# Mutating an antibody Fv against a DUF386 protein

The target, a DUF386 domain-containing protein from Planctomycetota: MIIDRLSRAAQYRCLSPHISKAIDFITRADVETLACGEYELDGRSVYGIVQEYDTILSGENQLSRGTWEAHRKYIDLQLVVSGREGIGWADISTLAAGDYNSQQDFMPLVGDGHVLTLVAGSFMLLYPWDGHMPRLAVGEPEHVRKVVVKITYEDSSRG

The starting antibody Fv: VH: QVQLQQSGAELARPGASVKLSCKASGYSFSDSIINWVKQRTGQGLEWIGEISLFFDLIYYNEKFKGKATLTADKSSSTAYMQLSSLTSEDSAVYFCTRRRRLTSSGKLPKEYWGQGTLVTVSA VL: QAVVTQESALTTSPGETVTLTCRSSTGAVTAFNSANWVQEKPDHLFTGLIGGTSNRLPGVPARFSGSLIGDKAALTITGAQTEDEAIYFCALRFSTTLVFGGGTKLTVL

Predicted starting complex, target first:
């Protein structure tokens, strides 16, 4: 897991060509005014999603009662453009995994972890081993504009 | 009341540098997106670059990399553009523009233009 | 770098509808290019009109509208006024780069 400021995003271009394309997208000068929807950056290998929603008021037990998620096909790059969002984070080895849905690239998990706060101009890079729970309110619920870039994960363990 | 006040005309010699200023008032300077635009006499507009003060990002037209340097001073609510290694092709009127960063969907903020700064590079 | 092309000059009359266009050398203009329109009146009086292709900026008269028509961005003035005589620039975004067109001189007789 990586968490950093948009102003320092360029240093992560070296991680892969696909991540570099994701960095190009989130560093667009007009990122705040892009219409909600999907944007193909390299077909389905790298694509962006611009979305808006209200964060959900989190109770004391939201992490332990809620559904965590992880992905196998894609790395998530998640940028908060406006508002604030709490994102639960834990390594998937500390969570109890449910069945992976390959059509949705979605693995539900249950357990506990930590809330990380993303303010506007902050991003997270979430690999397949990064369990996360998005959309959490930081204090009161607020409106969030978010960019998610889906980046094809290449398993380097294949040697 | 939102305003943009640019610095006065500059007369410079070839090879010198000048630093133009653009003082903003009204809403928070840290929410500003400042653009710089060049207009030579009888010609169209050329985009030089943009600074996003909230994200601390600076974007340049490739043509102006090495020519223009964009900075800002948040304590004085002033954006700056330095032009280096001046030539006669740098003689122009330079504008700063300001818009507020978007904090909610569907509403674009008003775009404000400074009055322009004339730069004359004499032989 | 992309070239953005506009009509050099157009003439209309008060009350007429006129459409200015903005073309990209790289292909069709889309919402991804976030077309902007700016009006220049004498003595460097610039007024932003349209942003994000179709969004009228605050304080801009309702007769101004932005759209995509075919492969081009367009500024339409519905019911032109004599005060609309000006130079109109479009600007298109290409990722981190903004490119201005050459401007259209609109004459209103």
């Amino acid at each position: 897991m990586i968490i950093d400021r948009l102003s320092r995003a360029a240093q992560y271009r070296c991680l892969s060509p696909h991540i570099s394309k994701a960095i190009d997208f989130i560093t667009r000068a007009d990122v705040e005014t892009l219409a909600c929807g999907e944007y193909e950056l390299d077909g389905r290998s790298v694509y962006g999603i611009v979305q808006e929603y209200d964060t959900i008021l989190s109770g004391e037990n939201q992490l332990s009662r809620g559904t965590w998620e992880a992905h196998r096909k894609y790395i998530d790059l998640q940028l908060v453009v406006s508002g604030r969002e709490g994102i639960g984070w834990a390594d998937i080895s500390t969570l109890a995994a449910g069945d992976y849905n390959s059509q949705q690239d979605f693995m539900p998990l249950v357990g506990d972890g930590h809330v990380l706060t993303l303010v506007a101009g902050s991003f997270m890079l979430l690999y397949p081993w990064d369990g996360h729970m998005p959309r959490l309110a930081v204090g009161e619920p607020e409106h969030v504009r978010k960019v998610v870039v889906k980046i094809t994960y290449e398993d380097s363990s294949r040697g | 009341q939102v305003q943009l006040q640019q610095s006065g005309a500059e007369l410079a010699r070839p090879g010198a540098s000048v630093k133009l200023s653009c003082k903003a008032s009204g809403y928070s300077f840290s929410d500003s997106i400042i653009n710089w635009v060049k207009q030579r006499t009888g010609q169209g507009l050329e985009w030089i670059g943009e600074i996003s003060l909230f994200f601390d990002l600076i974007y340049y037209n490739e043509k102006f990399k090495g020519k223009a340097t964009l900075t800002a001073d948040k304590s004085s609510s002033t954006a700056y553009m330095q032009l280096s290694s001046l030539t006669s092709e740098d003689s122009a009127v330079y504008f700063c523009t300001r818009r507020r960063r978007l904090t909610s969907s569907g509403k674009l903020p008003k775009e404000y233009w400074g009055q322009g700064t004339l730069v004359t590079v004499s032989a | 770098q992309a070239v953005v092309t506009q009509e050099s000059a157009l003439t209309t009359s008060p009350g007429e509808t006129v459409t200015l266009t903005c073309r990209s050398s790289t292909g069709a203009v889309t919402a991804f290019n976030s077309a902007n329109w700016v009006q220049e009146k004498p003595d460097h009086l610039f007024t932003g009109l349209i942003g994000g292709t179709s969004n009228r900026l605050p304080g801009v008269p309702a007769r101004f509208s932005g759209s995509l028509i075919g492969d081009k961005a367009a500024l339409t003035i519905t019911g032109a006024q004599t005060e609309d005589e000006a130079i109109y620039f479009c600007a298109l975004r290409f990722s981190t780069t903004l490119v201005f067109g050459g401007g259209t001189k609109l004459t209103v007789l």

The site centers on the target's stretch from Thr27 to Thr33, flanked by Leu6, Ser7, Tyr39, Ala120 and Gly121. Antibody residues carry H: or L: for the heavy or light chain and are numbered sequentially along each; target residues have no prefix.

All structures and binding changes here are computed, not measured. Each step is compared with the parent, the best design so far.

## H:Asp56Glu

H:Asp56, in CDR-H2, grazes Ser7. In which direction does H:Asp56Glu push predicted binding?

Upward, and this becomes the parent. Glutamate carries the same charge on a longer arm and still only grazes Ser7, so the contacts leave the gain unexplained.

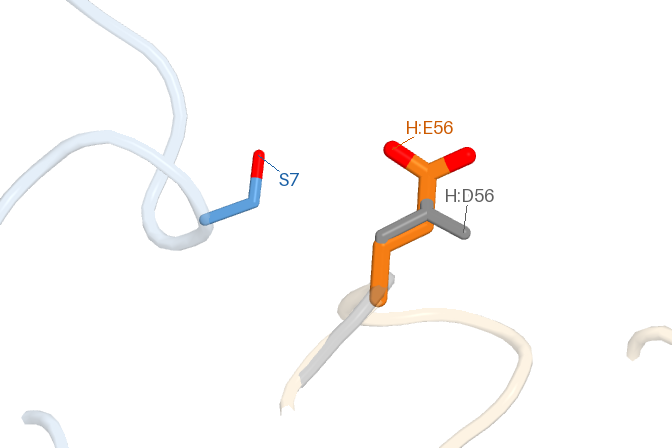
H:Asp56Glu beside Ser7, with the old side chain gray, the new one orange and the target blue. In every panel, a dashed line is a polar contact in that particular model; the text goes by what most predictions agree on, which may be fewer bonds.

## H:Ile33Phe + H:Thr103Ile + L:Arg93Lys

H:Ile33 brushes Glu32, H:Thr103 brushes Ser82, and L:Arg93 rests against Ala29 and Asp30. Would these mutations tighten or loosen the modelled grip?

Loosen it greatly, leaving no reliable pose. Phenylalanine may crowd Glu32, or lysine may fit Asp30 less well than arginine's broad, flat tip, but the three effects cannot be separated.

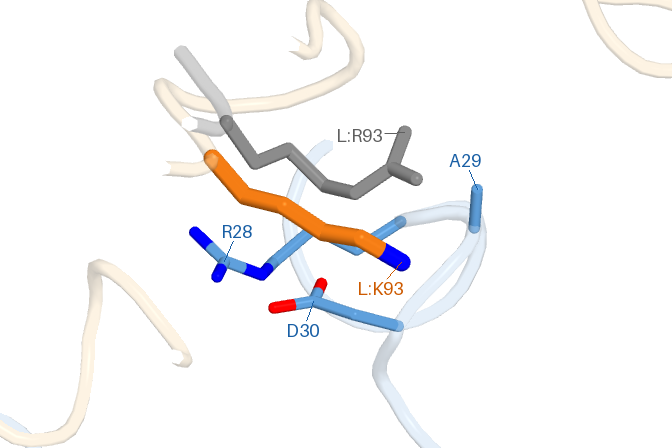
L:Arg93Lys with Arg28, Ala29 and Asp30.

## H:Leu102Gly

H:Leu102, in CDR-H3, lies against Glu32. Would H:Leu102Gly be a gain or a loss for predicted binding?

Neither one, and the parent stays. Glycine only skims Glu32 and Thr33, which suggests that the leucine side chain contributes little in this parent.

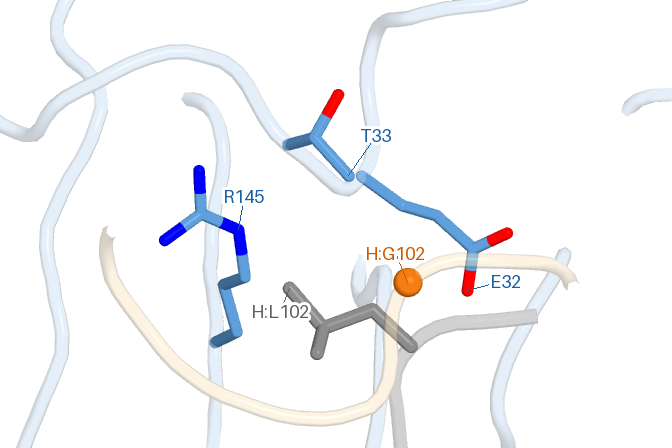
H:Leu102Gly with Glu32, Thr33 and Arg145.

## H:Phe55Pro + H:Leu57Val + H:Tyr59Trp

H:Phe55 sits against Leu6, Glu32 and Gly121, and H:Leu57 against Leu6 and Ser7. H:Tyr59 contacts Ala29 and hydrogen-bonds to the Thr27 backbone. Which way does this trio push computed binding?

Sharply downward, with no dependable pose. Two hydrophobic side chains shrink, a hydroxyl disappears and proline constrains the backbone; any of these could undermine CDR-H2.

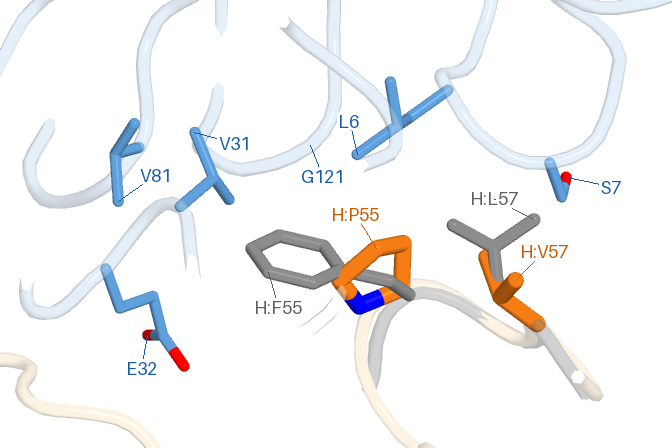
H:Phe55Pro + H:Leu57Val overlaid on the parent's pose, near Leu6, Ser7, Glu32 and Gly121.

## H:Leu57Gly

H:Leu57 covers Leu6 and Ser7. Would H:Leu57Gly alone tighten or loosen the predicted hold?

Loosen it severely, and again no trustworthy pose emerges. Glycine removes the hydrophobic cover and frees the backbone, so this leucine probably supports both the interface and its own loop.

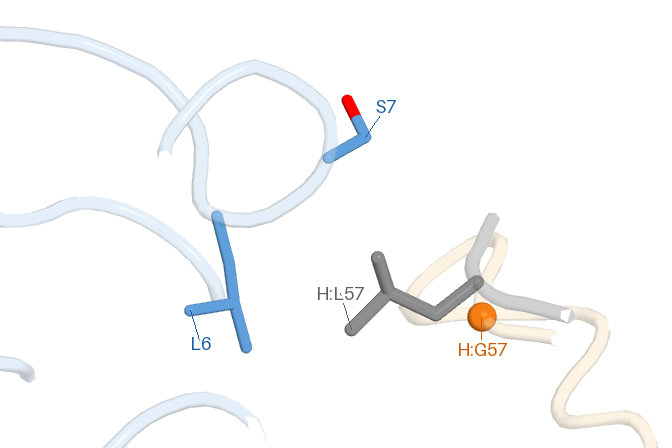
H:Leu57Gly beside Leu6 and Ser7.

## H:Leu102Glu

The parent's H:Leu102 leans on Glu32. Is H:Leu102Glu expected to be a gain or a loss?

A loss. The glutamate settles against Thr33 instead. Since glycine is tolerated here, the likely problem is the negative charge introduced near Glu32, more than the missing leucine.

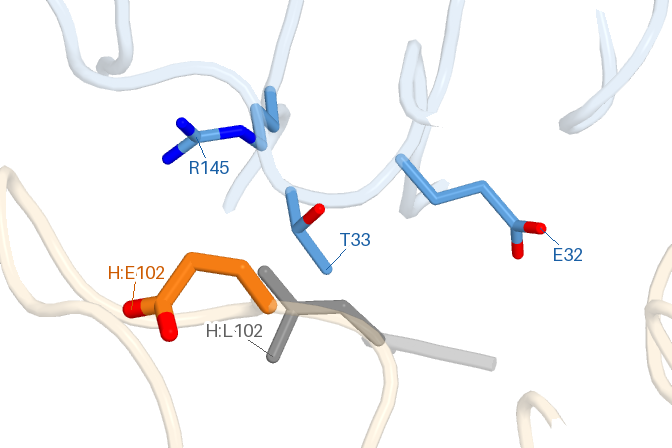
H:Leu102Glu with Glu32, Thr33 and Arg145.

## H:Thr103Trp

H:Thr103 makes only glancing contact with Ser82. In which direction does H:Thr103Trp move modelled binding?

Downward. The backbone gains a hydrogen bond to Ser82, but the large ring finds no surface to pack against and may be awkward to accommodate.

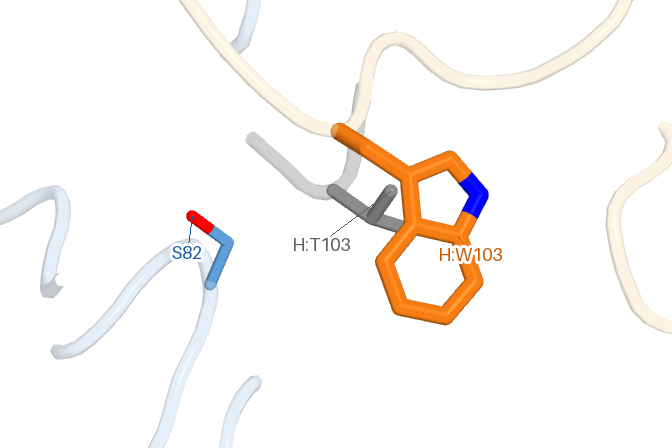
H:Thr103Trp beside Ser82.

## H:Leu102Tyr + H:Ser104Ala + L:Ser95Asn

H:Leu102 meets Glu32, H:Ser104 has no lasting target contact, and L:Ser95 grazes Arg28. Would these mutations tighten or loosen the computed grip?

Loosen it. The tyrosine lies against Arg145, while the other two positions keep their minor roles. Elsewhere, H:Glu50 gains contact with Ala29 and H:Leu57 with Thr27, but L:Arg93 leaves Ala29 and comes close to Arg28. Repulsion between those arginines could contribute, though no single mutation can be blamed.

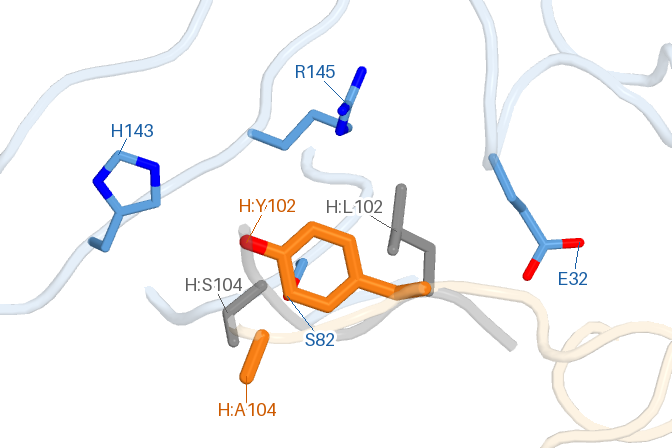
H:Leu102Tyr + H:Ser104Ala with Glu32, Ser82, His143 and Arg145.

## L:Gly51Gln

L:Gly51, a framework residue bordering CDR-L2, has no persistent contact with the target. Would L:Gly51Gln be a predicted gain or loss?

A large gain, making this the new parent. The glutamine itself only brushes Thr33, but L:Asn55 now hydrogen-bonds to the Thr33 backbone and H:Leu102 reaches Ser82 and Arg145. Meanwhile H:Leu57 loses Ser7, and H:Arg101 loses its packing and salt bridge with Glu32. The benefit probably comes from the wider interface resettling.

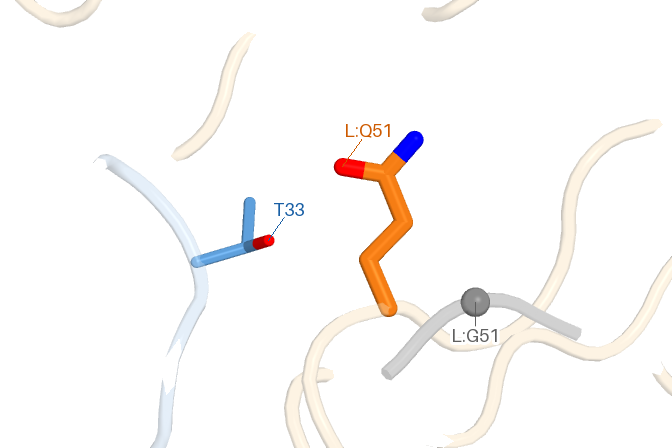
L:Gly51Gln beside Thr33.

## H:Arg101Ala + L:Phe32Met + L:Thr96Asn

H:Arg101 now just skims Glu32 and Ala120. L:Phe32 contacts Arg28, Tyr39 and Leu41, with a backbone hydrogen bond to Arg28, and L:Thr96 has no stable contact. Where do these mutations push predicted binding?

Upward, and all three pass into the parent. Methionine keeps the backbone bond and the Tyr39 contact, asparagine grazes Thr27, Arg28 and Ala29, and alanine grazes Glu32. H:Leu57 regains Ser7, and H:Arg99 forms a salt bridge with Glu32. Trimming one arginine may make room for the other, but the credit belongs to the set.

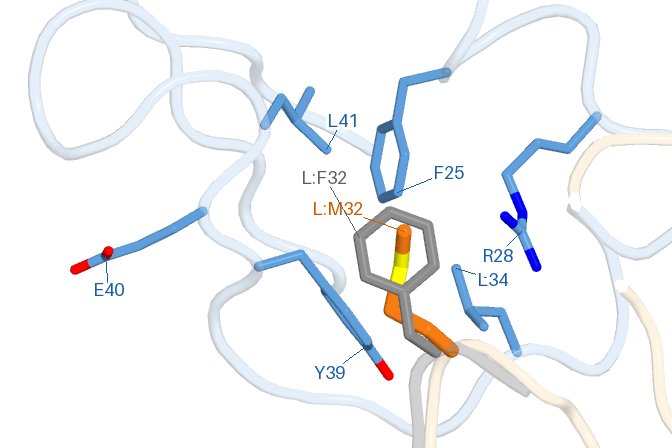
L:Phe32Met with Phe25, Arg28, Tyr39 and Leu41.

## H:Tyr59Glu + H:Leu102Ile + H:Gly106Glu

H:Tyr59 bonds to the Thr27 backbone and lies over Arg28 and Ala29. H:Leu102 contacts Glu32 and Ser82, with a backbone hydrogen bond to Glu32, while H:Gly106 grazes His143. Would the combination tighten or loosen the modelled hold?

Loosen it drastically, leaving no credible pose. Losing tyrosine's ring and hydroxyl is one plausible cause; adding two negative charges near a site containing Asp30, Glu32 and Glu142 is another.

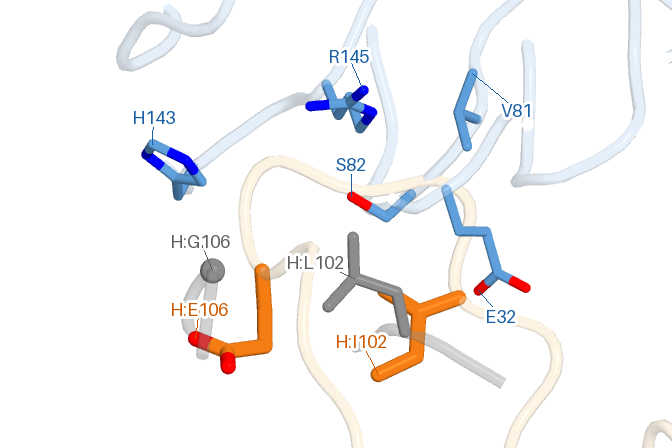
H:Leu102Ile + H:Gly106Glu overlaid on the parent's pose, near Glu32, Ser82, His143 and Arg145.

## H:Ile33Tyr

H:Ile33, in CDR-H1, touches Glu32 only lightly. Would H:Ile33Tyr be a gain or a loss for computed binding?

A loss, even though tyrosine presses against Glu32 and hydrogen-bonds to it. The contacts do not explain this, although the ring may crowd a glutamate that already has partners.

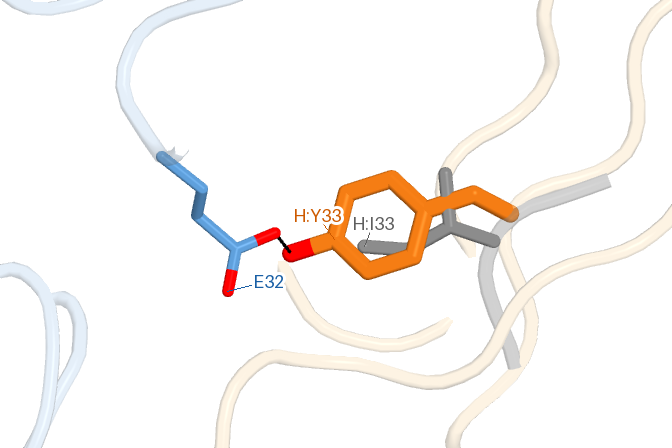
H:Ile33Tyr beside Glu32.

## H:Gly106Lys

H:Gly106 sits just within reach of His143. In which direction does H:Gly106Lys push predicted binding?

Nowhere; it stays about level, and the parent is kept. Lysine lies along His143, and H:Thr103 gains a backbone-to-backbone hydrogen bond with Gly83. These additions may only offset the cost of ordering a long, flexible side chain.

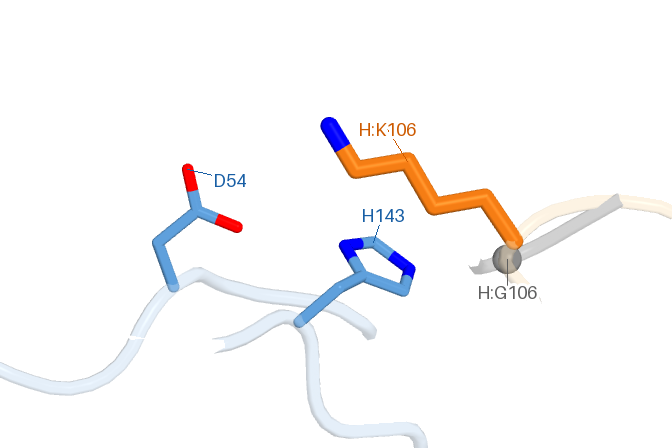
H:Gly106Lys with Asp54 and His143.

## H:Ser104Pro

In this parent, H:Ser104 rests against Glu142. Would H:Ser104Pro tighten or loosen the expected grip?

Loosen it. Proline contacts Gly83 instead. Its ring restricts the backbone and removes an amide hydrogen, which may bend CDR-H3 into a less suitable shape.

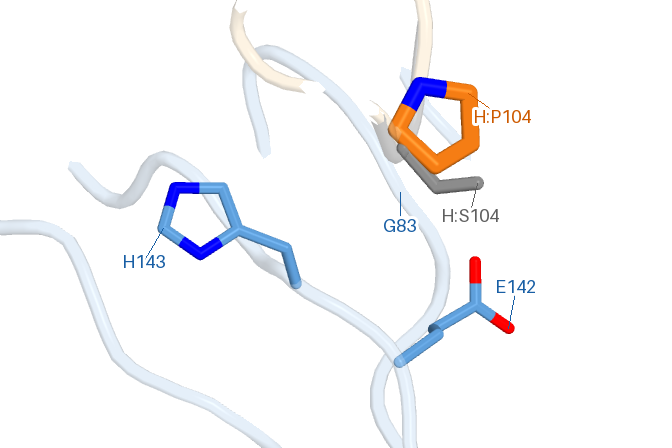
H:Ser104Pro with Gly83, Glu142 and His143.

## H:Phe54Val + H:Phe55Pro + L:Asn96Arg

H:Phe54 covers Ala120, H:Phe55 spans Leu6, Glu32 and Gly121, and L:Asn96 skims Thr27, Arg28 and Ala29. Is this set a predicted gain or loss?

A heavy loss, with no convincing pose. Removing both rings probably strips away hydrophobic packing, and the new arginine could repel Arg28. Both variants containing H:Phe55Pro fare very badly, but it is never tested alone.

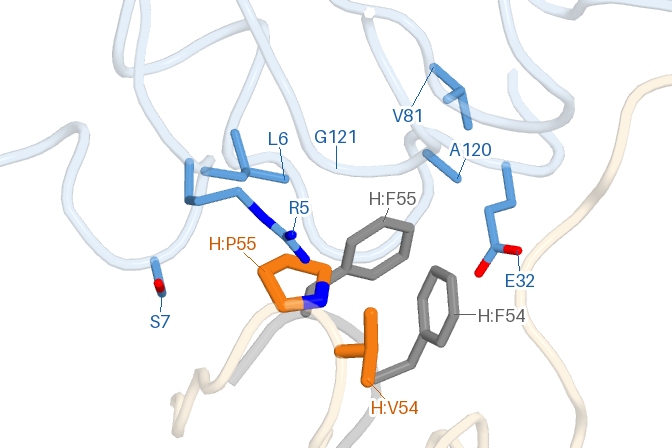
H:Phe54Val + H:Phe55Pro overlaid on the parent's pose, near Leu6, Glu32, Ala120 and Gly121.

## What this target wants

The best design carries H:Asp56Glu + H:Arg101Ala + L:Phe32Met + L:Gly51Gln + L:Thr96Asn. It is predicted to bind far better than the start, with a confidently modelled interface.

Its sequence: VH: QVQLQQSGAELARPGASVKLSCKASGYSFSDSIINWVKQRTGQGLEWIGEISLFFELIYYNEKFKGKATLTADKSSSTAYMQLSSLTSEDSAVYFCTRRRALTSSGKLPKEYWGQGTLVTVSA VL: QAVVTQESALTTSPGETVTLTCRSSTGAVTAMNSANWVQEKPDHLFTGLIQGTSNRLPGVPARFSGSLIGDKAALTITGAQTEDEAIYFCALRFSNTLVFGGGTKLTVL

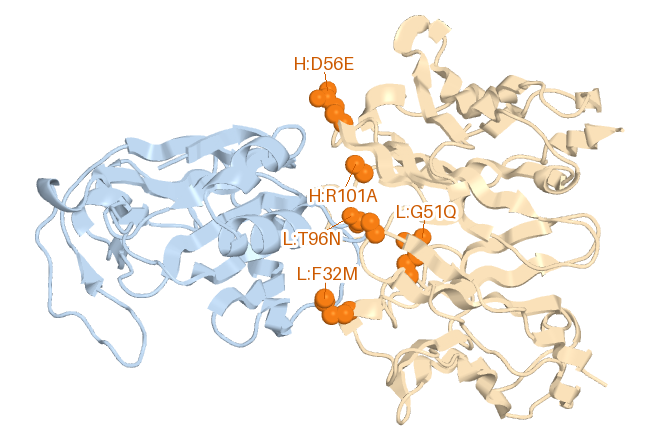
The final complex, with the target pale blue, the antibody pale orange and the mutated side chains as orange spheres.

The predictions favor keeping CDR-H2's large side chains: H:Phe54 on Ala120, H:Phe55 and H:Leu57 around Leu6, and H:Tyr59 bonding to the Thr27 backbone. The evidence is firmest for H:Leu57, the only one of these four mutated alone.

They also favor arginines facing the acidic residues, with H:Arg99 paired to Glu32 and L:Arg93 to Asp30, which also hydrogen-bonds to L:Ser34. L:Met32 supplies a nonpolar contact with Tyr39 and a backbone bond to Arg28. The largest predicted gain comes from L:Gln51, which ends up against Thr33, alongside L:Asn55's hydrogen bond to that residue's backbone. Glutamate is preferred to aspartate at H:56, for reasons that remain unclear.

The predictions discourage stripping down CDR-H2, and placing glutamate at H:102, tyrosine at H:33, tryptophan at H:103 or proline at H:104. Glycine at H:102 and lysine at H:106 look neutral in the parents tested. An extra hydrogen bond is not enough by itself: several variants gain one without improving predicted binding.